Scientist: The target is the PRC barrel domain of ribosome maturation factor RimM from Carboxydothermus hydrogenoformans.

Target sequence: ENEFYLFQLKGLTVYDLNYQKIGVVRTVLKNPANDLLVIDTIHDKELLLPFIKVFVKEVNLPEGFIKVELLPGM

Starting minibinder: MVDIDFVLSLFRDMSAEELERENKEDPEKLFRDTIEKLKEKIRTLPPDSEEYINARMLLQMYQEGGVDMFKQIVEYLLERYRRRQ

Predicted starting complex, target first:
């Protein structure tokens, strides 16, 4: 997770904990504190999500996805 | 997660040109002004509203990432604006 190159994350499918598709990673914004994922959602919106373990529970490059936990109100 | 449209709404009184200029010339002031807008939204909005939730999340993100994260997000917004032209 901390060892992933940013280009590996672009294009991955984003699922919630129930494997329901949220969207696709459009790009990653580099930041000294925490990198930010920009996600194109299935509802035609863009979301910002910090790339930290609070939100990102699994990164599966072979299968081409990340799994995230949405907090209340997400 | 923060909705990008919410982030854009914080600058609705500014043109893209104004936002670009302020971000280059005095990003710390723009950052501080935006932080104050977020704090005011948190003080005044219903805690179960989408706008409150976005404001709290974005404020936390900005407090953790500082002006550097703020500048990068503004640059992304400007790039997004240019893509939609």
């Amino acid at each position: 997770e901390n060892e992933f190159y940013l280009f590996q994350l672009k294009g991955l499918t984003v699922y919630d904990l129930n494997y329901q598709k949220i969207g696709v990673v459009r790009t990653v914004l580099k930041n000294p504190a925490n990198d930010l994922l920009v996600i194109d959602t299935i509802h035609d919106k863009e979301l910002l999500l910090p790339f930290i373990k609070v939100f990102v529970k699994e990164v599966n490059l072979p299968e081409g996805f990340i799994k995230v936990e949405l907090l209340p109100g997400m | 997660m923060v909705d990008i449209d919410f982030v854009l709404s914080l600058f609705r009184d500014m043109s893209a040109e104004e936002l670009e200029r302020e971000n280059k010339e005095d990003p710390e002031k723009l950052f501080r002004d935006t932080i104050e807008k977020l704090k005011e939204k948190i003080r005044t909005l219903p805690p179960d509203s989408e706008e409150y939730i976005n404001a709290r999340m974005l404020l936390q993100m900005y407090q953790e990432g500082g002006v550097d994260m703020f500048k990068q997000i503004v640059e992304y917004l400007l790039e997004r604006y240019r893509r939609r032209q």

All structures and effects discussed here are computed predictions, not measurements.

Does the binder gain or lose affinity with p.Gln72His?

Colleague: Neither; predicted affinity is conserved. Gln72, in the binder's helix 5, rests against target Leu29 and Lys30 and hydrogen-bonds to the Lys30 backbone. Histidine gives up the packing but keeps the bond, which suggests that glutamine's packing adds little. The starting binder remains the parent sequence.

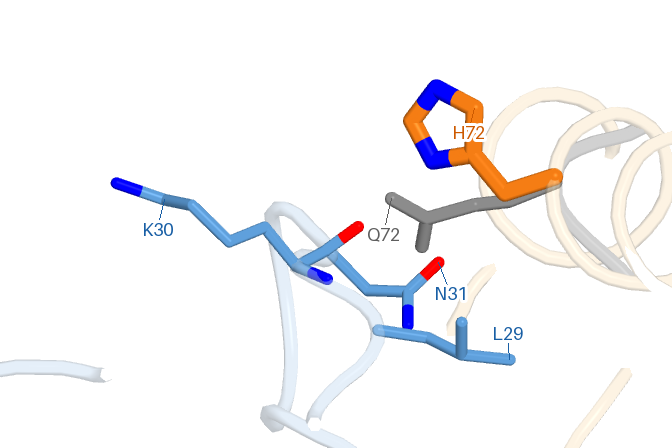
The p.Gln72His site near target Leu29, Lys30 and Asn31, with the old side chain gray, the new one orange and target residues blue. The close-ups each come from a single predicted structure, whose polar contacts are dashed; the text goes by what most predictions agree on, which may be fewer bonds.

Scientist: Does p.Arg84Glu impair binding?

Colleague: No, predicted binding is left intact. Arg84, at the end of helix 5, only grazes target Glu46, and glutamate makes no lasting contact. The position seems too peripheral for a charge reversal to matter. The parent sequence keeps arginine.

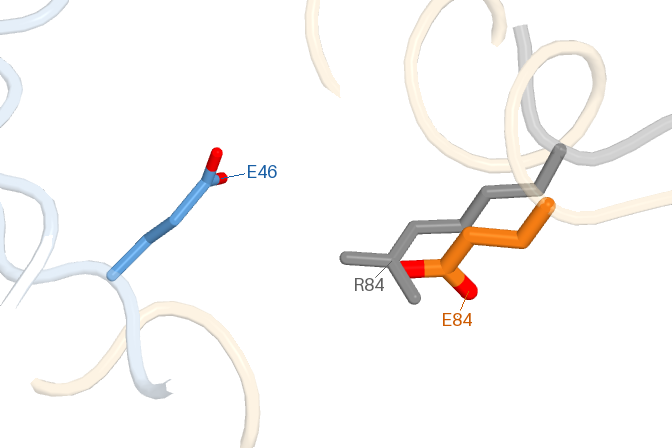
The p.Arg84Glu site with target Glu46.

Scientist: Would p.Asp3Ser bind better or worse than the parent sequence?

Colleague: Better, by prediction. Asp3, in the binder's opening loop, forms a salt bridge with target Lys45. Serine merely brushes target Glu46 and Leu47, but binder Asp5 now pairs with Lys45. The likely benefit is that the charge pairing survives while an acid is removed from beside the negatively charged Glu46. This design becomes the parent sequence.

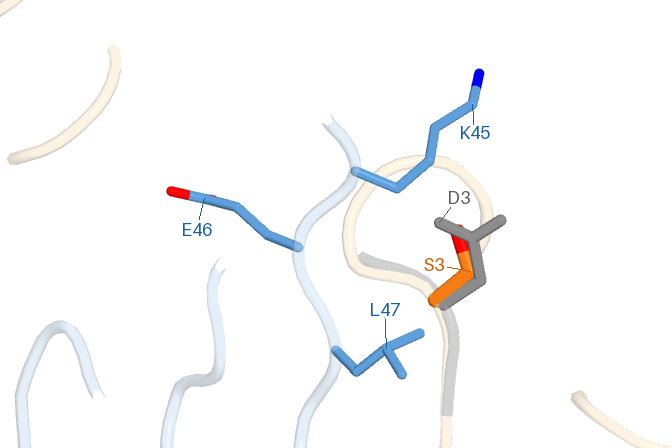
The p.Asp3Ser site with target Lys45, Glu46 and Leu47.

Scientist: Would p.Ile4Met be a step backward?

Colleague: Yes, modelled binding worsens. Ile4, in helix 1, makes a backbone-to-backbone hydrogen bond with target Glu46 and lies against Glu46 and Leu48. Methionine keeps all that and reaches target Val38, while binder Tyr76 gains packing on Glu46. Those additions don't explain a loss, though a compact, branched side chain may fit this strand surface better than a long, flexible one. Ile4 stays.

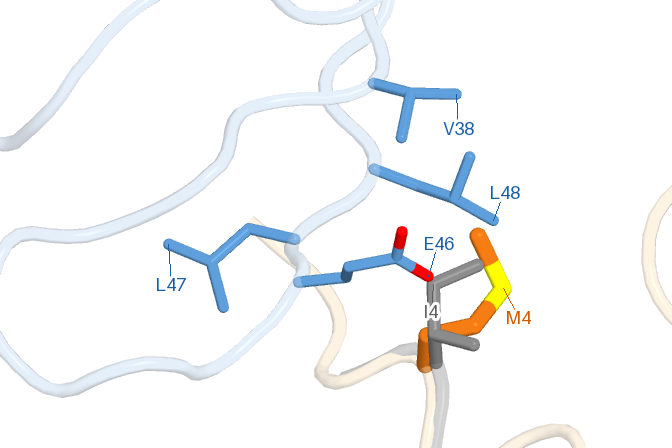
The p.Ile4Met site with target Val38, Glu46, Leu47 and Leu48.

Scientist: Is affinity gained or lost with p.Tyr76His?

Colleague: The design is predicted to lose affinity. Tyr76, in helix 5, covers target Leu29 and Val38 and hydrogen-bonds to target Glu46. Histidine has the same partners, so the contacts alone give no reason. Its smaller, more polar ring probably covers those hydrophobic side chains less well. Tyrosine is retained.

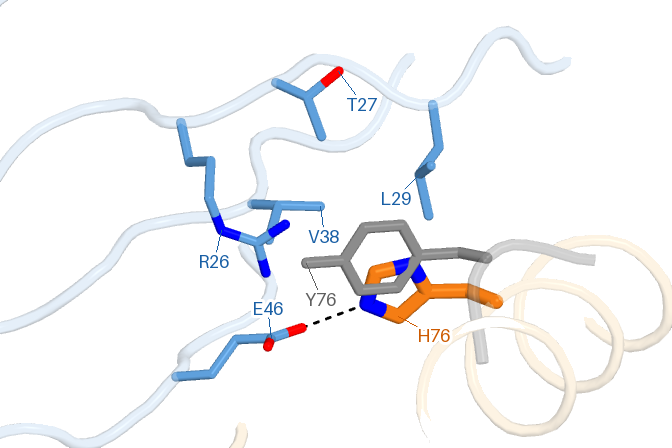
The p.Tyr76His site with target Arg26, Thr27, Leu29, Val38 and Glu46.

Scientist: Does p.Val2Tyr harm binding?

Colleague: Yes, predicted binding is severely impaired. Val2, in the opening loop, pairs its backbone with that of target Leu48. With tyrosine, the binder has no reliably predicted placement, so there are no new contacts to interpret. One possibility is that the large ring cannot fit while the two backbones stay close enough to bond. Val2 stays.

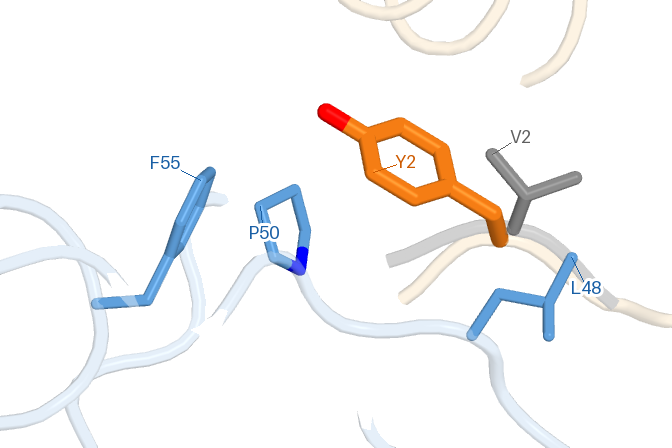
The p.Val2Tyr site with target Leu48, Pro50 and Phe55.

Scientist: How would p.Gln72Arg compare with the parent sequence?

Colleague: It is expected to bind better. Glutamine's hydrogen bond to the target Lys30 backbone gives way to arginine lying against target Leu29, and binder Asp68 now settles against target Pro32. Arginine's long side chain and flat tip can cover hydrophobic surface while leaving the charge exposed to water, which may be worth more here than the bond. The mutation joins Ser3 in the parent sequence.

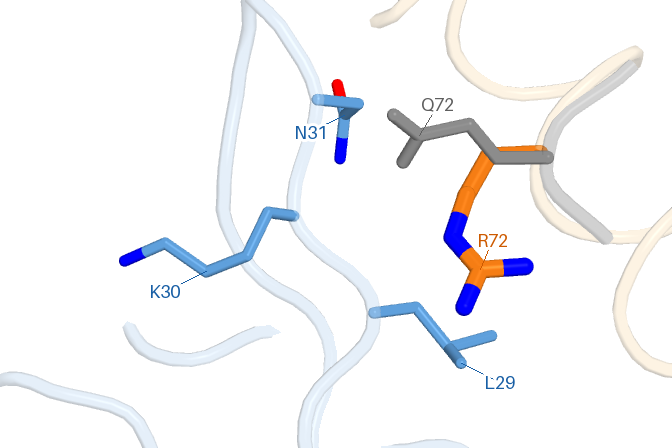
The p.Gln72Arg site with target Leu29, Lys30 and Asn31.

Scientist: With Arg72 in place, would p.Ile4Met be a step backward?

Colleague: Yes, computed binding worsens again. Methionine preserves isoleucine's backbone bond to target Glu46 and its packing on Glu46 and Leu48. As before, it adds target Val38, and binder Tyr76 leans on Glu46. The repeat suggests a local preference for isoleucine, whichever of the two residues occupies position 72. The parent sequence is unchanged.

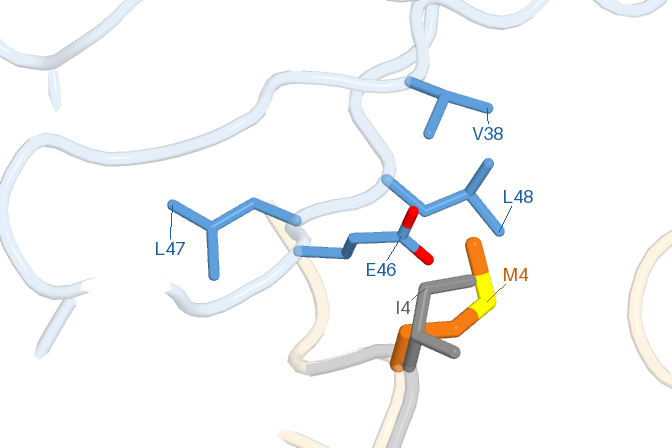
The p.Ile4Met site in the Arg72 binder, with target Val38, Glu46, Leu47 and Leu48.

Scientist: Does p.Ile4Phe gain or lose affinity?

Colleague: It loses a great deal of predicted affinity. Phenylalanine also keeps isoleucine's contacts and reaches target Val38, but other parts of the interface shift. Binder Met57 meets target Leu71, and binder Met69 gains a backbone hydrogen bond with target Asn31. Meanwhile, binder Arg83 loses its salt bridge to target Glu46, and binder Arg80 sits near the similarly charged target Arg26. The ring may be too bulky to fit without disturbing helix 5. Ile4 remains.

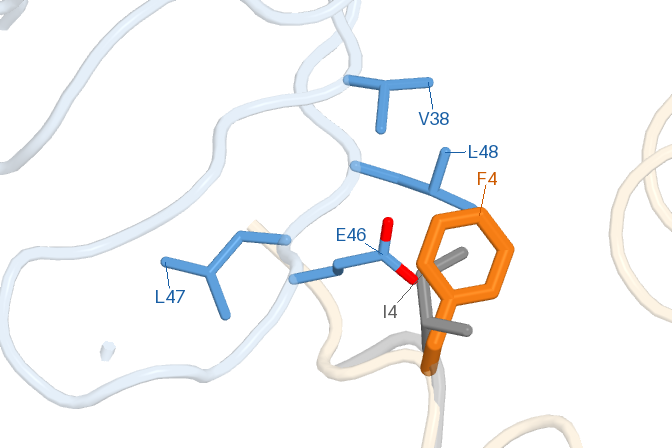
The p.Ile4Phe site with target Val38, Glu46, Leu47 and Leu48.

Scientist: Does p.Met69His impair binding?

Colleague: Yes, and the predicted loss is large. Met69, in helix 5, nestles against target Asn31 and Leu36, as does histidine. Binder Met57 picks up target Leu71, while binder Asp68 comes away from target Pro32. A rigid, polar ring is plausibly a poor substitute for a pliable, hydrophobic chain beside Leu36. Methionine is kept.

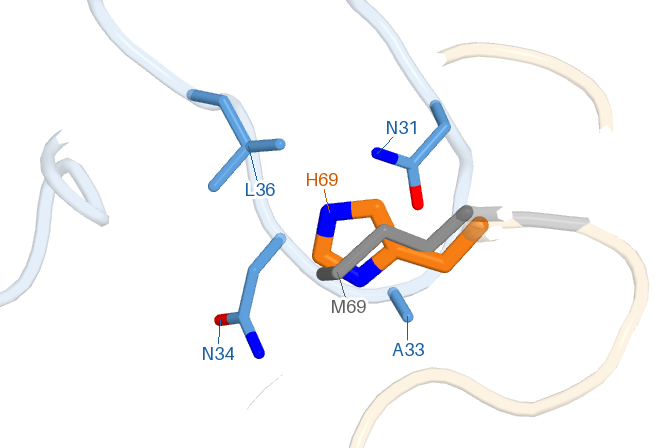
The p.Met69His site with target Asn31, Ala33, Asn34 and Leu36.

Scientist: Would p.Tyr76Val bind better or worse?

Colleague: Far worse than the parent sequence, as modelled. Valine still touches target Leu29 and Val38 but cannot hydrogen-bond to Glu46. Binder Arg72 now leans on target Lys30 and bonds to its backbone, and the contact between binder Asp68 and target Pro32 disappears. Histidine keeps the Glu46 bond and still falls short, so the site appears to need both tyrosine's broad ring and its polar tip. Tyr76 stays.

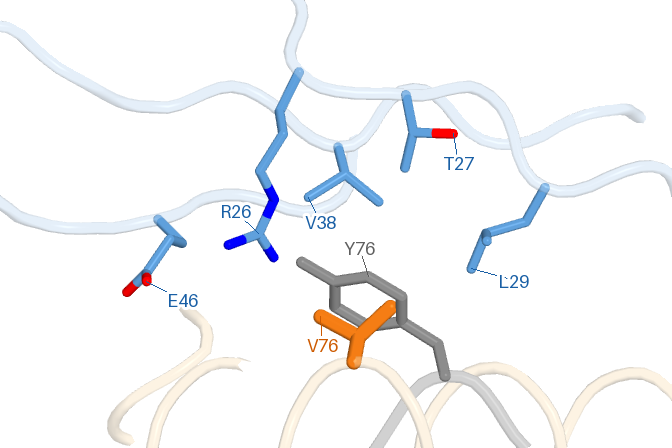
The p.Tyr76Val site with target Arg26, Thr27, Leu29, Val38 and Glu46.

Scientist: Would p.Ser3Leu set the binder back?

Colleague: No, the prediction is more like standing still. Serine only skims target Glu46 and Leu47, whereas leucine sits against Leu47. That hydrophobic contact is apparently not enough by itself to make a difference. Ser3 stays in the parent sequence.

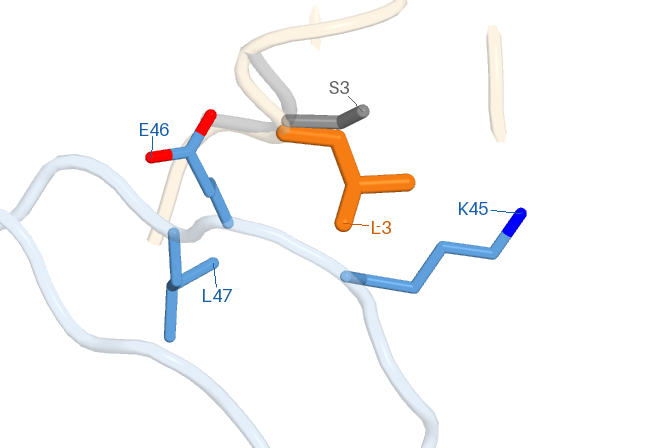
The p.Ser3Leu site with target Lys45, Glu46 and Leu47.

Scientist: What happens to affinity with p.Arg72Lys?

Colleague: Predicted affinity falls. Arginine rests on target Leu29, while lysine hardly reaches Leu29 or Lys30. Binder Met69 gains a backbone hydrogen bond with target Asn31, but binder Asp68 leaves target Pro32. Both side chains are positive, so arginine's advantage probably lies in its reach and shape. It is retained.

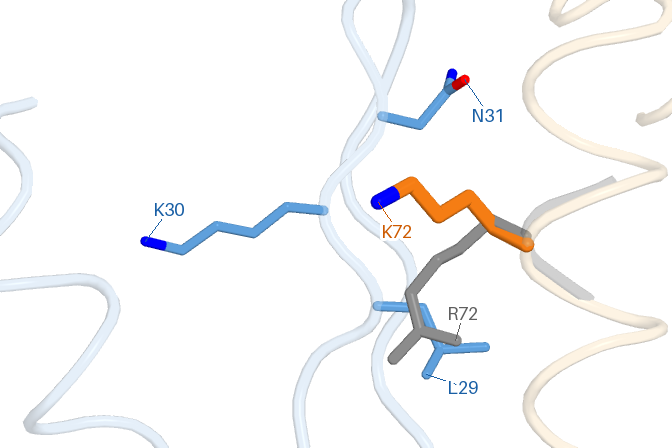
The p.Arg72Lys site with target Leu29, Lys30 and Asn31.

Scientist: Does p.Ser3Tyr weaken binding?

Colleague: No, it improves predicted binding. In place of serine's glancing contacts, tyrosine lies across target Lys45 and Leu47, and binder Met1 gains contact with target Leu71. An aromatic ring can cover the hydrocarbon stretch of a lysine as well as a neighbouring leucine. That broader coverage may be why it helps where leucine, packing only on Leu47, does not. The parent sequence now carries Tyr3 and Arg72.

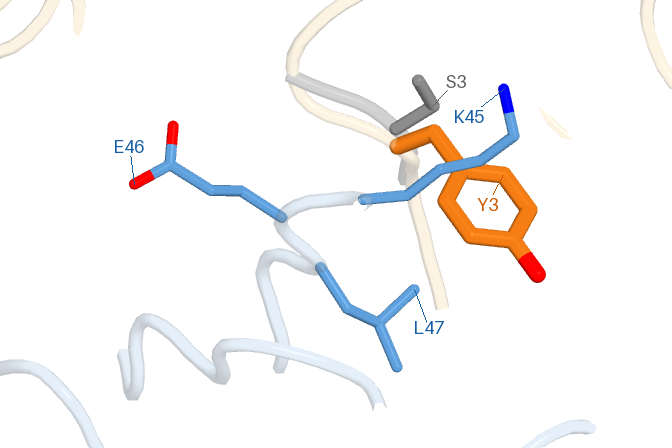
The p.Ser3Tyr site with target Lys45, Glu46 and Leu47.

Scientist: Would p.Lys24Ser bind better or worse than that?

Colleague: Neither; it is predicted to bind about the same. The position is in helix 2, away from the interface, and neither side chain makes a persistent contact with the target. The parent sequence keeps Lys24.

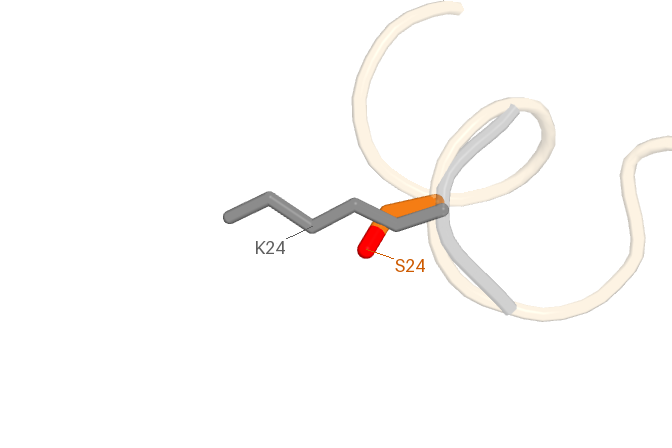
The p.Lys24Ser site, with no target residue close enough to be drawn.

Scientist: Would p.Arg80Lys be a step backward?

Colleague: Yes, modelled binding worsens. Arg80, in helix 5, both rests against target Glu46 and forms a salt bridge with it. Lysine preserves the bridge but loses the packing. Arginine's broad guanidinium group seems to engage this glutamate more fully than lysine's small amino group, so it stays.

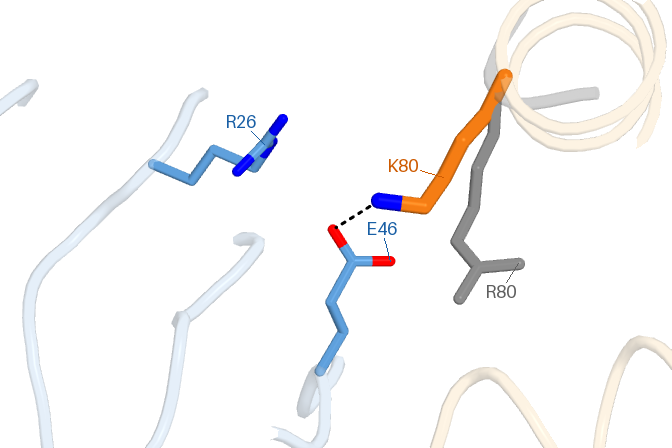
The p.Arg80Lys site with target Arg26 and Glu46.

Scientist: Does the binder gain or lose affinity with p.Arg72Gln, which restores the starting residue?

Colleague: It loses affinity in the prediction. Glutamine touches target Lys30 and recovers the hydrogen bond to its backbone, but arginine's packing on target Leu29 is gone. Binder Asp68 also parts from target Pro32, and binder Ile4 from target Leu48. This supports the idea that the packing which comes with arginine outweighs that bond. Arg72 is kept.

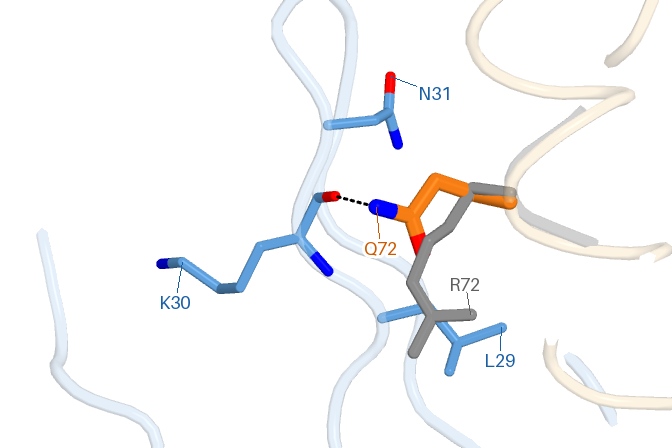
The p.Arg72Gln site with target Leu29, Lys30 and Asn31.

Scientist: Does p.Ile53Leu impair binding?

Colleague: No, computed binding is essentially unchanged. Ile53, in helix 4, touches Met74 at the very end of the target chain, while leucine finds no stable partner. That outlying contact appears dispensable. The parent sequence keeps isoleucine.

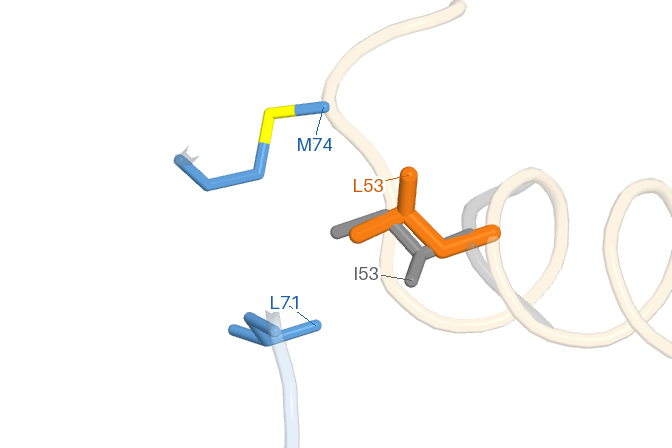
The p.Ile53Leu site with target Leu71 and Met74.

Scientist: Would p.Arg80Asn bind better or worse?

Colleague: Worse than the parent sequence, by prediction. Short, neutral asparagine gives up both the salt bridge and the packing with target Glu46, and only grazes target Arg26. Binder Tyr76 loses its hydrogen bond to Glu46 too, suggesting that arginine helps hold the glutamate where tyrosine can reach it. Arg80 stays.

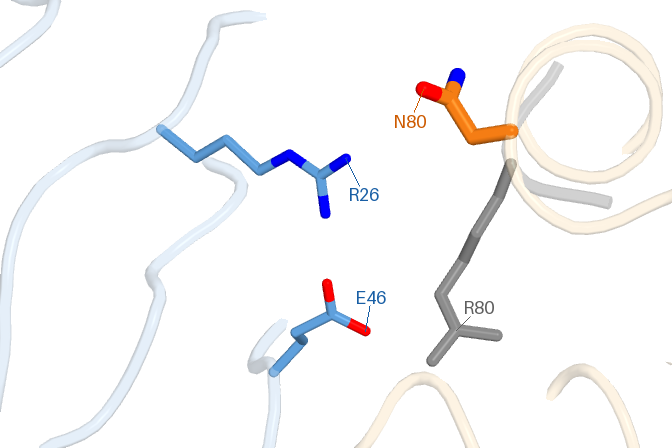
The p.Arg80Asn site with target Arg26 and Glu46.

Scientist: Which design comes out best overall?

Colleague: The one carrying p.Asp3Tyr, reached by way of serine, and p.Gln72Arg. It is predicted to bind far better than the starting binder, and its interface is modelled with confidence.

Final sequence: MVYIDFVLSLFRDMSAEELERENKEDPEKLFRDTIEKLKEKIRTLPPDSEEYINARMLLQMYQEGGVDMFKRIVEYLLERYRRRQ

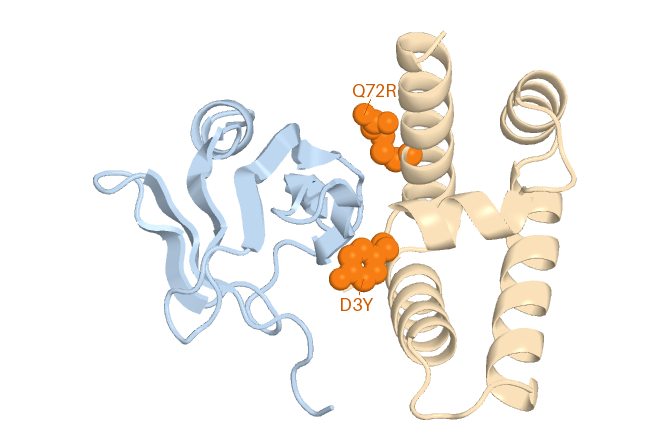
The whole final complex, with the target pale blue, the binder pale orange and the side chains that differ from the start as orange spheres.

Scientist: So what does this target want from a binder?

Colleague: The predictions favor a binder whose first residues run along the target's strand, with the backbones of Val2 and Ile4 bonded to target Leu48 and Glu46. Compact, branched side chains suit those two positions. Between them, position 3 does best with tyrosine spanning target Lys45 and Leu47.

They also favor hydrophobic cover for target Leu36, Leu48 and Pro50, supplied by binder Met61, Met69 and Ile73, although of these only Met69 is probed by mutation. Along helix 5, Arg72 lies on target Leu29, Tyr76 covers target Leu29 and Val38 while bonding to Glu46, and Arg80 adds a salt bridge and packing to that same glutamate. Binder positions 24, 53 and 84 tolerate the substitutions tried.

The things to avoid are aromatic bulk at binder positions 2 and 4, methionine at 4, aspartate at 3, a polar ring at 69 and smaller residues at 76. At 72 and 80, lysine and the shorter neutral residues tried fall short of arginine. Keeping a charge or adding a contact is not enough here, because predicted binding appears to depend on how well each side chain's shape fits the target.